# Editing a minibinder against a heavy metal sensor histidine kinase

The target, from a heavy metal sensor signal transduction histidine kinase of Candidatus Woykebacteria: MKKLLIEWKHFDKEGETCSRCNETGVHIKQSIRELKTPLLKKGIEIQLRETKLTEDQMDKSNSLLFNGVPIEDVLNEVSVLRNTCNSCGDLTGNPCECRAVQTDNVTHDDIPKEIVKQAILSSIS

The starting minibinder, 64 residues long: MELVEEIKLKDGRSVFLHKFKGRYYEFDIRENPDSNTSTYHLVDGKSKTEEEAREKIRKYLEEQ

The two are predicted to dock like this:
Amino acid sequence: MKKLLIEWKHFDKEGETCSRCNETGVHIKQSIRELKTPLLKKGIEIQLRETKLTEDQMDKSNSLLFNGVPIEDVLNEVSVLRNTCNSCGDLTGNPCECRAVQTDNVTHDDIPKEIVKQAILSSIS
Amino acid sequence: MELVEEIKLKDGRSVFLHKFKGRYYEFDIRENPDSNTSTYHLVDGKSKTEEEAREKIRKYLEEQ
């Protein structure tokens, strides 16, 4: 049985995370639920690990890794940038930027489900 | 997504039952729910009712 370890790292303050991270988390779980059975039939077990980050680690928030490889290194067409995040600013009380994903010049403030699924499939090929 | 209940197990794991947008239920099992780093076990399948979800939780735990 081969394993795919998906690590999701996000800022958390007292049990709350920003809305963009929350949406990414939902997409990750949906992607895993949709792919779990087909991949198990191929001898691949998916494991999800969540790591809560502190405010001083904000620049790493919303990071997603596949067996230790960041999503932007798994998918050649994906790049990472930071942009203004109002939800994160509300939690910290300070101006805040969050990681966003860019594909074909389209910026996604959360990581879309289909991009997560592409990364999962690419990581096992 | 709304947390319905965290069900604490004797071995230190927890089952987290969630309701999504008022329409369906899903659960996951977390090995270290109070830690900064926790491992999730995600079960395939949506449930239309809380009762259906709790029955799936019971069956999953019996298979462990």

The site is a target strand and the helix beside it. Binder residues Asn36, Ser38 and Tyr40 form backbone hydrogen bonds with the strand's Lys52, Glu50 and Leu48. On the helix side, binder Glu26 forms a salt bridge with target Arg33, while binder Leu42 rests against target Lys29, Ile32 and Arg33.

All structures and binding effects here are computed predictions, not experimental findings.

## Trial 1: His41Phe

His41Phe is predicted to make a poorer binder than the starting design. His41, on the binder's fourth strand, has no steady target contact, yet replacing its polar ring with a hydrophobic one leaves no reliable placement on the target. The contacts don't explain why.

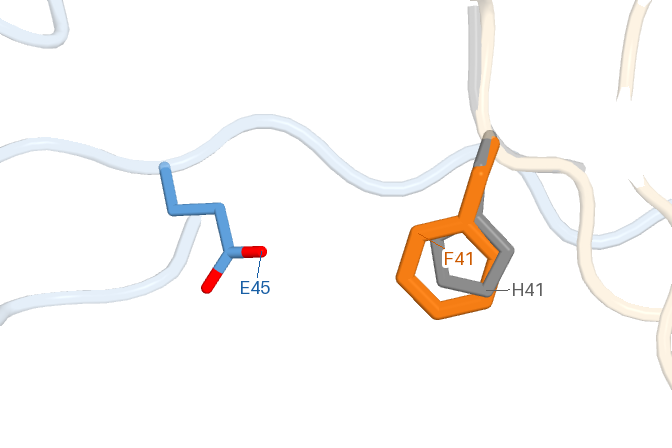
His41Phe near target Glu45, with the old side chain gray, the new one orange and the target residue blue. Each close-up shows one of several predicted models, with close polar atoms joined by dashes; the description keeps to bonds found in a majority of the models.

## Trial 2: Pro33Leu, His41Phe and Val43Pro

The Pro33Leu, His41Phe and Val43Pro variant is expected to bind far less strongly. Of these binder positions, only Val43 has a steady contact beforehand, a backbone hydrogen bond to target Arg33. Afterward, the docking is uncertain. His41Phe, unfavorable alone, may account for part of the loss.

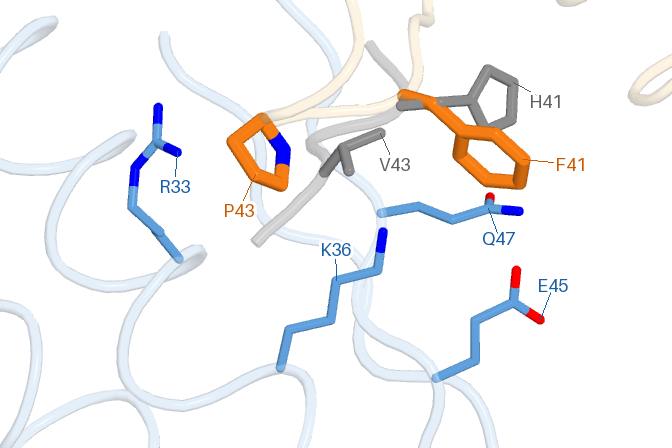
Val43Pro and His41Phe, with target Arg33, Lys36, Glu45 and Gln47.

## Trial 3: Val43Pro

The predicted outcome of Val43Pro alone is no real change in binding. This loop residue's backbone hydrogen bond moves from target Arg33 to Lys36, while binder Thr39 and Leu42 lose touch with target Gln47 and Lys29, respectively. The loop seems to tolerate proline's rigidity, but the starting design remains the current lead.

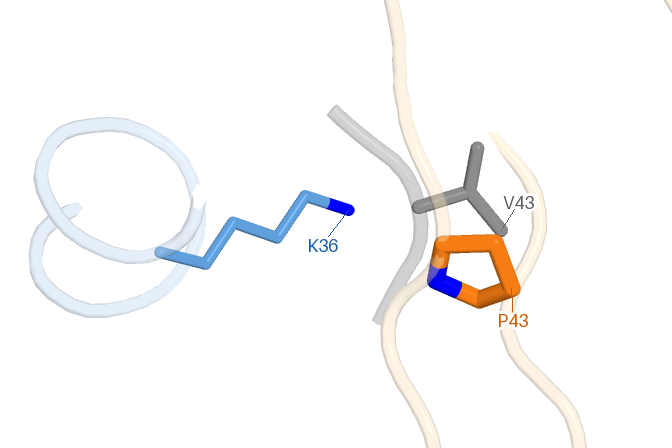
Val43Pro beside target Lys36.

## Trial 4: Glu26His, Arg30Gln and Val43Ile

Glu26His, Arg30Gln and Val43Ile are expected to make a much poorer binder, with no dependable fit. Losing Arg30 should ease repulsion from target Lys29, and isoleucine could keep Val43's backbone bond. Histidine, however, lacks the negative charge that pairs Glu26 with target Arg33, a plausible cost that this trial doesn't isolate.

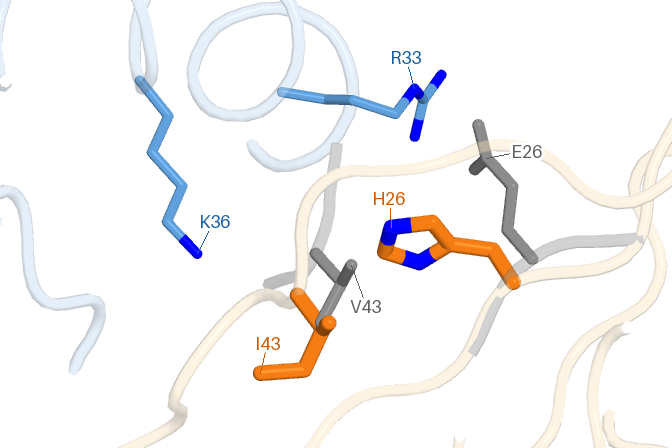
Glu26His and Val43Ile, with target Arg33 and Lys36.

## Trial 5: Phe27Tyr, Ser38Pro and Val43Pro

The Phe27Tyr, Ser38Pro and Val43Pro variant is predicted to bind far more weakly. In the current lead, the backbones of Phe27 and Val43 bond to target Arg33, and that of Ser38 to target Glu50. The variant cannot be placed reliably. Proline has no amide hydrogen and suits strands poorly, so Ser38Pro is a suspect, though Phe27Tyr may contribute.

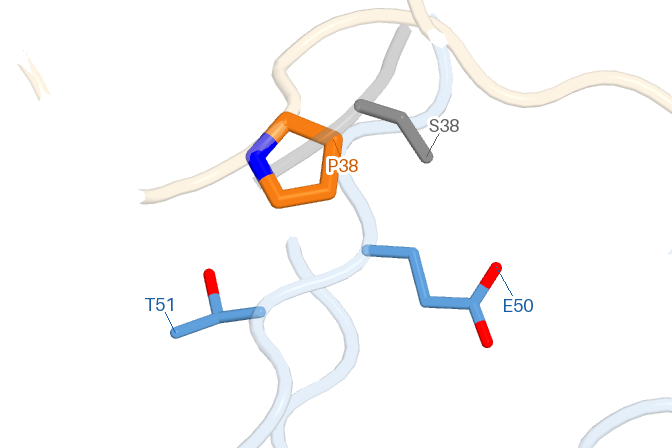
Ser38Pro beside target Glu50 and Thr51.

## Trial 6: Asn36Ala

Asn36Ala brings no real change in predicted binding. Alanine keeps this binder loop's backbone hydrogen bond with target Lys52, suggesting that the asparagine side chain adds little. The edit is not carried forward.

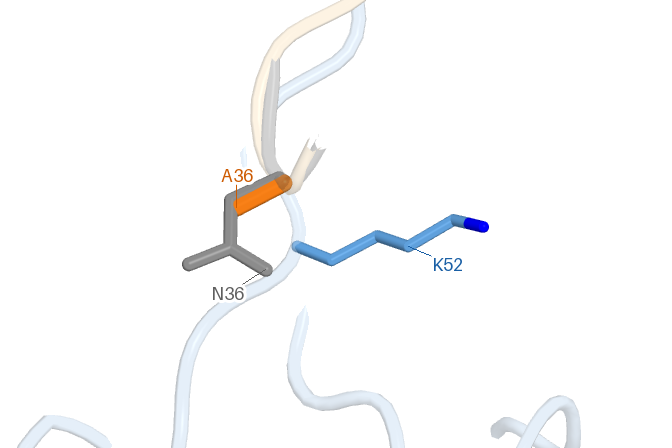
Asn36Ala beside target Lys52.

## Trial 7: Glu26Tyr

As modelled, Glu26Tyr gives a poorer binder than the current lead. Glu26, on the binder's third strand, lies against target Arg33 and pairs with its charge. With tyrosine, no convincing complex emerges, suggesting that a neutral ring cannot replace the salt bridge.

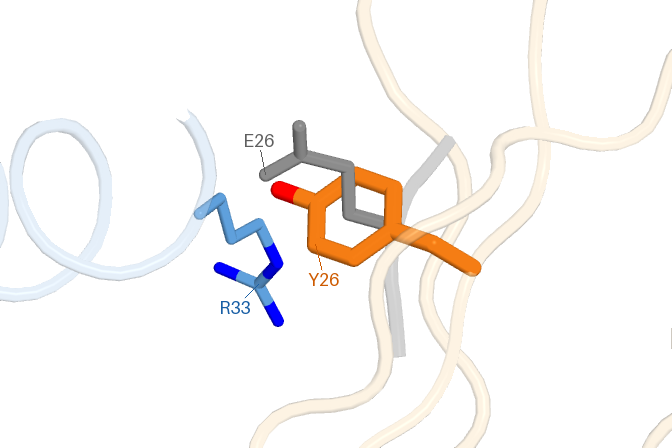
Glu26Tyr beside target Arg33.

## Trial 8: Ser38Arg

The Ser38Arg variant is predicted to bind less strongly. Arginine could in principle keep serine's backbone bond with target Glu50, yet the binder's position becomes uncertain. Its bulk, or its charge near target Lys52, may interfere with strand pairing.

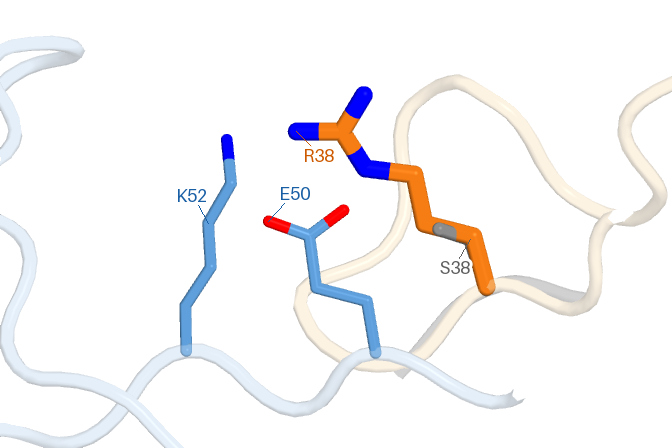
Ser38Arg with target Glu50 and Lys52.

## Trial 9: Leu42Val

The modelled outcome of Leu42Val is a loss of binding. Leu42 reaches from a binder loop to target Lys29, Ile32 and Arg33, and its backbone bonds to target Lys36. The variant has no clear docking, perhaps because the shorter, beta-branched valine cannot cover the same helix surface.

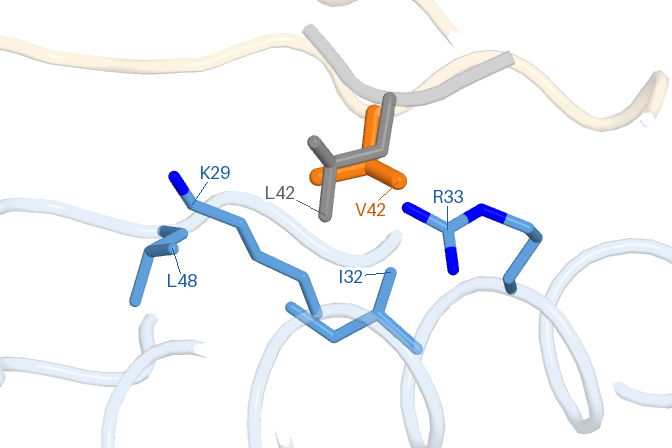
Leu42Val with target Lys29, Ile32, Arg33 and Leu48.

## Trial 10: Glu26Trp, Tyr40Ile and Asp44Thr

Glu26Trp, Tyr40Ile and Asp44Thr are expected to make a poorer binder. Beforehand, Glu26 pairs with target Arg33, Tyr40 lies against target Lys29, Leu48 and Glu50, and Asp44 hydrogen bonds to target Thr37. Afterward, the placement is unreliable. Losing either negative charge or the tyrosine ring could be responsible.

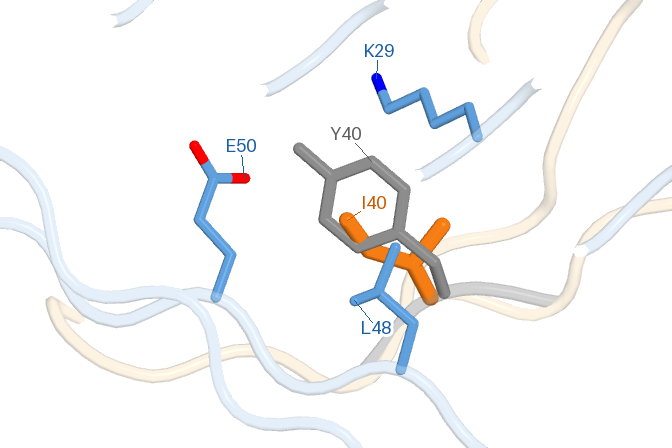
Tyr40Ile with target Lys29, Leu48 and Glu50.

## Trial 11: Glu26Asp, Pro33Leu and Val43Pro

The Glu26Asp, Pro33Leu and Val43Pro variant is predicted to bind more strongly, and it becomes the current lead. The shorter Asp26 forms its salt bridge with target Lys36 instead of Arg33, and the backbone bond at binder position 43 makes the same switch. Leu33 leans on target Arg49, whereas proline had no steady partner.

Elsewhere, binder Phe20 settles against target Arg33, and binder His41 hydrogen bonds to target Gln47. The binder gives up hydrogen bonds from Phe27 to target Arg33 and from Thr37 to target Thr51, along with Tyr40's packing against target Glu50. Converging on Lys36 may help, but this trial cannot credit any one edit.

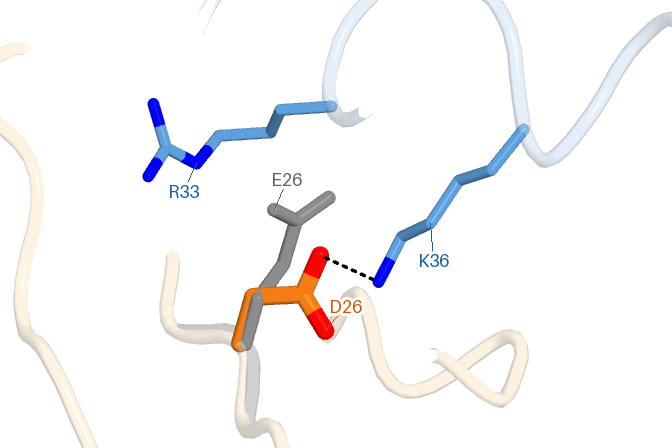
Glu26Asp with target Arg33 and Lys36, the old binder overlaid on the new pose.

## Trial 12: Lys46His

The predicted outcome of Lys46His is a large gain in binding, and the edit joins the current lead. Neither side chain steadily touches the target from this loop position. Binder Leu42 gains packing against target Lys36, while binder Tyr40 loses its packing against target Leu48 and its hydrogen bond to target Glu50. Removing a positive charge might help against a helix rich in lysine and arginine, but the contacts don't explain so large a gain.

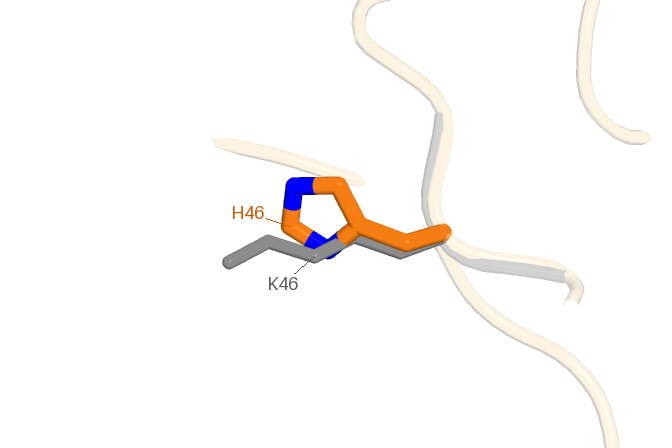
Lys46His, the old binder overlaid on the new pose, with no target residue close enough to draw.

## Trial 13: Met1Trp, Asn36Gln and Tyr40Phe

Met1Trp, Asn36Gln and Tyr40Phe are predicted to make a much poorer binder than the current lead. Met1 only grazes target Arg33, Asn36 touches and bonds to target Lys52, and Tyr40 pairs its backbone with target Leu48. The variant finds no trustworthy fit. Added bulk or the missing tyrosine hydroxyl might matter, but the cause is unresolved.

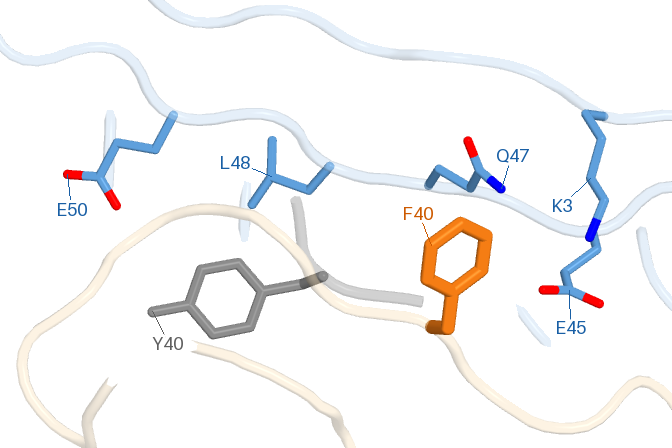
Tyr40Phe with target Lys3, Glu45, Gln47, Leu48 and Glu50, the variant overlaid on the earlier pose.

## Trial 14: Asp26Asn, Leu42Trp and Gly45Asp

The Asp26Asn, Leu42Trp and Gly45Asp variant is expected to bind far less strongly. All three original residues meet target Lys36: Asp26 by a salt bridge, Leu42 by packing that extends to target Ile46, and Gly45 only faintly. The variant's docking is uncertain. Lost charge, crowding and reduced loop flexibility are all possible reasons.

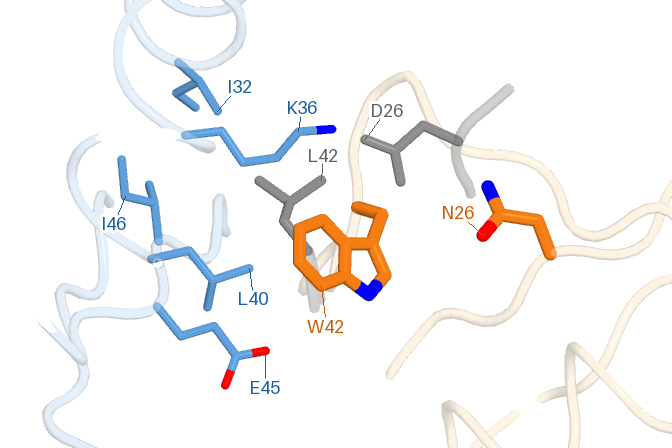
Leu42Trp and Asp26Asn, with target Ile32, Lys36, Leu40, Glu45 and Ile46.

## Trial 15: Asp26Glu

The computed outcome of Asp26Glu is a large loss of binding. Restoring glutamate returns the salt bridge from target Lys36 to Arg33, and the binder shifts. Binder Asp28 gains salt bridges with target Lys29 and Arg33, and binder Met1 meets target Val26. However, binder Thr39 and His41 lose their hydrogen bonds to target Arg49 and Gln47, and binder Leu42 no longer rests against target Lys36.

The charge is unchanged, so length appears to matter: in this design, one extra methylene seems to favor a poorer arrangement despite the new salt bridges.

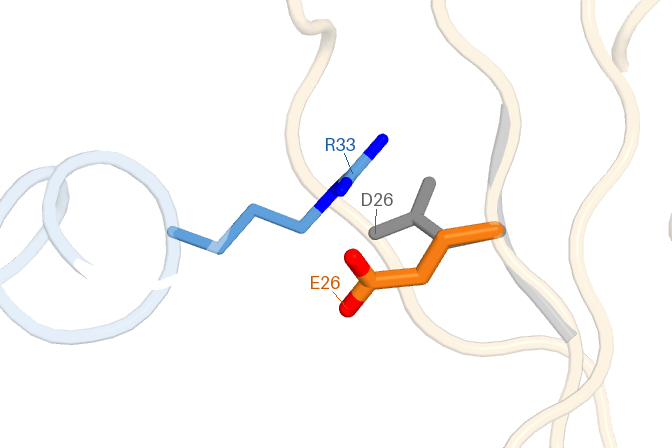
Asp26Glu with target Arg33, the old binder overlaid on the new pose.

## Trial 16: Asp26Arg

Asp26Arg is expected to give a much poorer binder. A long, positive side chain replaces the acidic partner of target Lys36, and no reliable complex emerges. Attraction plausibly turns into repulsion.

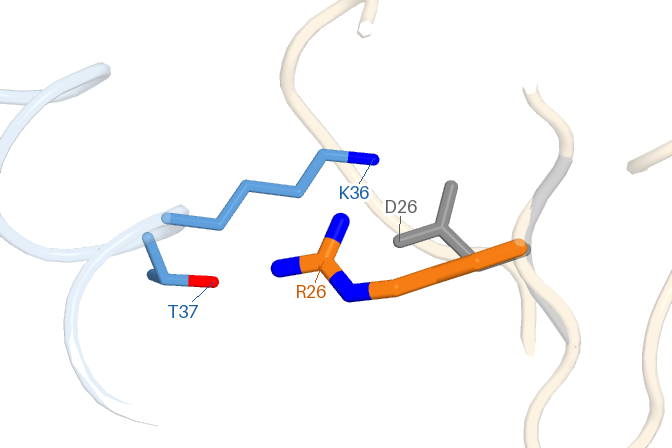
Asp26Arg with target Lys36 and Thr37, the variant overlaid on the earlier pose.

## The final design

The best design comes from trial 12 and carries Glu26Asp, Pro33Leu, Val43Pro and Lys46His. It is predicted to bind far better than the start, with a confidently modelled interface.

Its sequence: MELVEEIKLKDGRSVFLHKFKGRYYDFDIRENLDSNTSTYHLPDGHSKTEEEAREKIRKYLEEQ

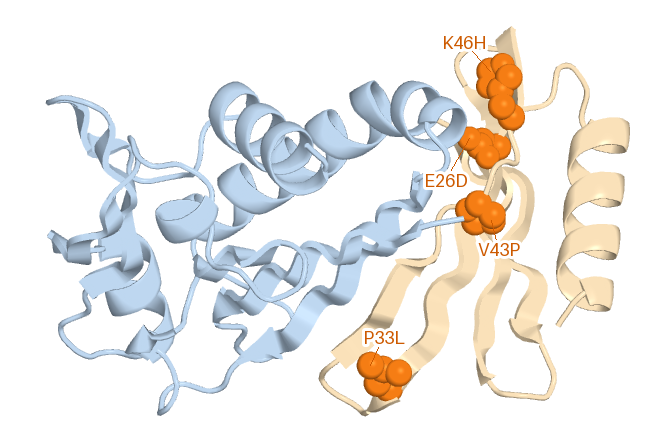
The final complex, with the target pale blue, the binder pale orange and side chains that differ from the start as orange spheres.

## What this target wants from a binder

The predictions favor a binder that pairs with the target strand, using backbone bonds from positions 36, 38 and 40 to target Lys52, Glu50 and Leu48. Alanine is tolerated at binder position 36 in the starting design, serine fares better than arginine at 38, and tyrosine is the safer choice at 40, though it is never replaced alone. Alongside, binder Leu33, Thr37 and Thr39 engage target Arg49, and the polar His41 bonds to target Gln47.

On the helix side, the predictions favor surrounding target Lys36 with a short acid at binder position 26, a leucine at 42 and the backbone of Pro43. Binder Phe20 and Asp44 add packing against target Arg33 and Leu40. Histidine is strongly preferred to lysine at binder position 46, despite having no steady contact.

Single edits argue against tyrosine or arginine at binder position 26, and even glutamate there in the final design, as well as arginine at 38, phenylalanine at 41 and valine at 42. Proline at 38 and tryptophan at 42 also look risky, though that evidence comes only from combined edits.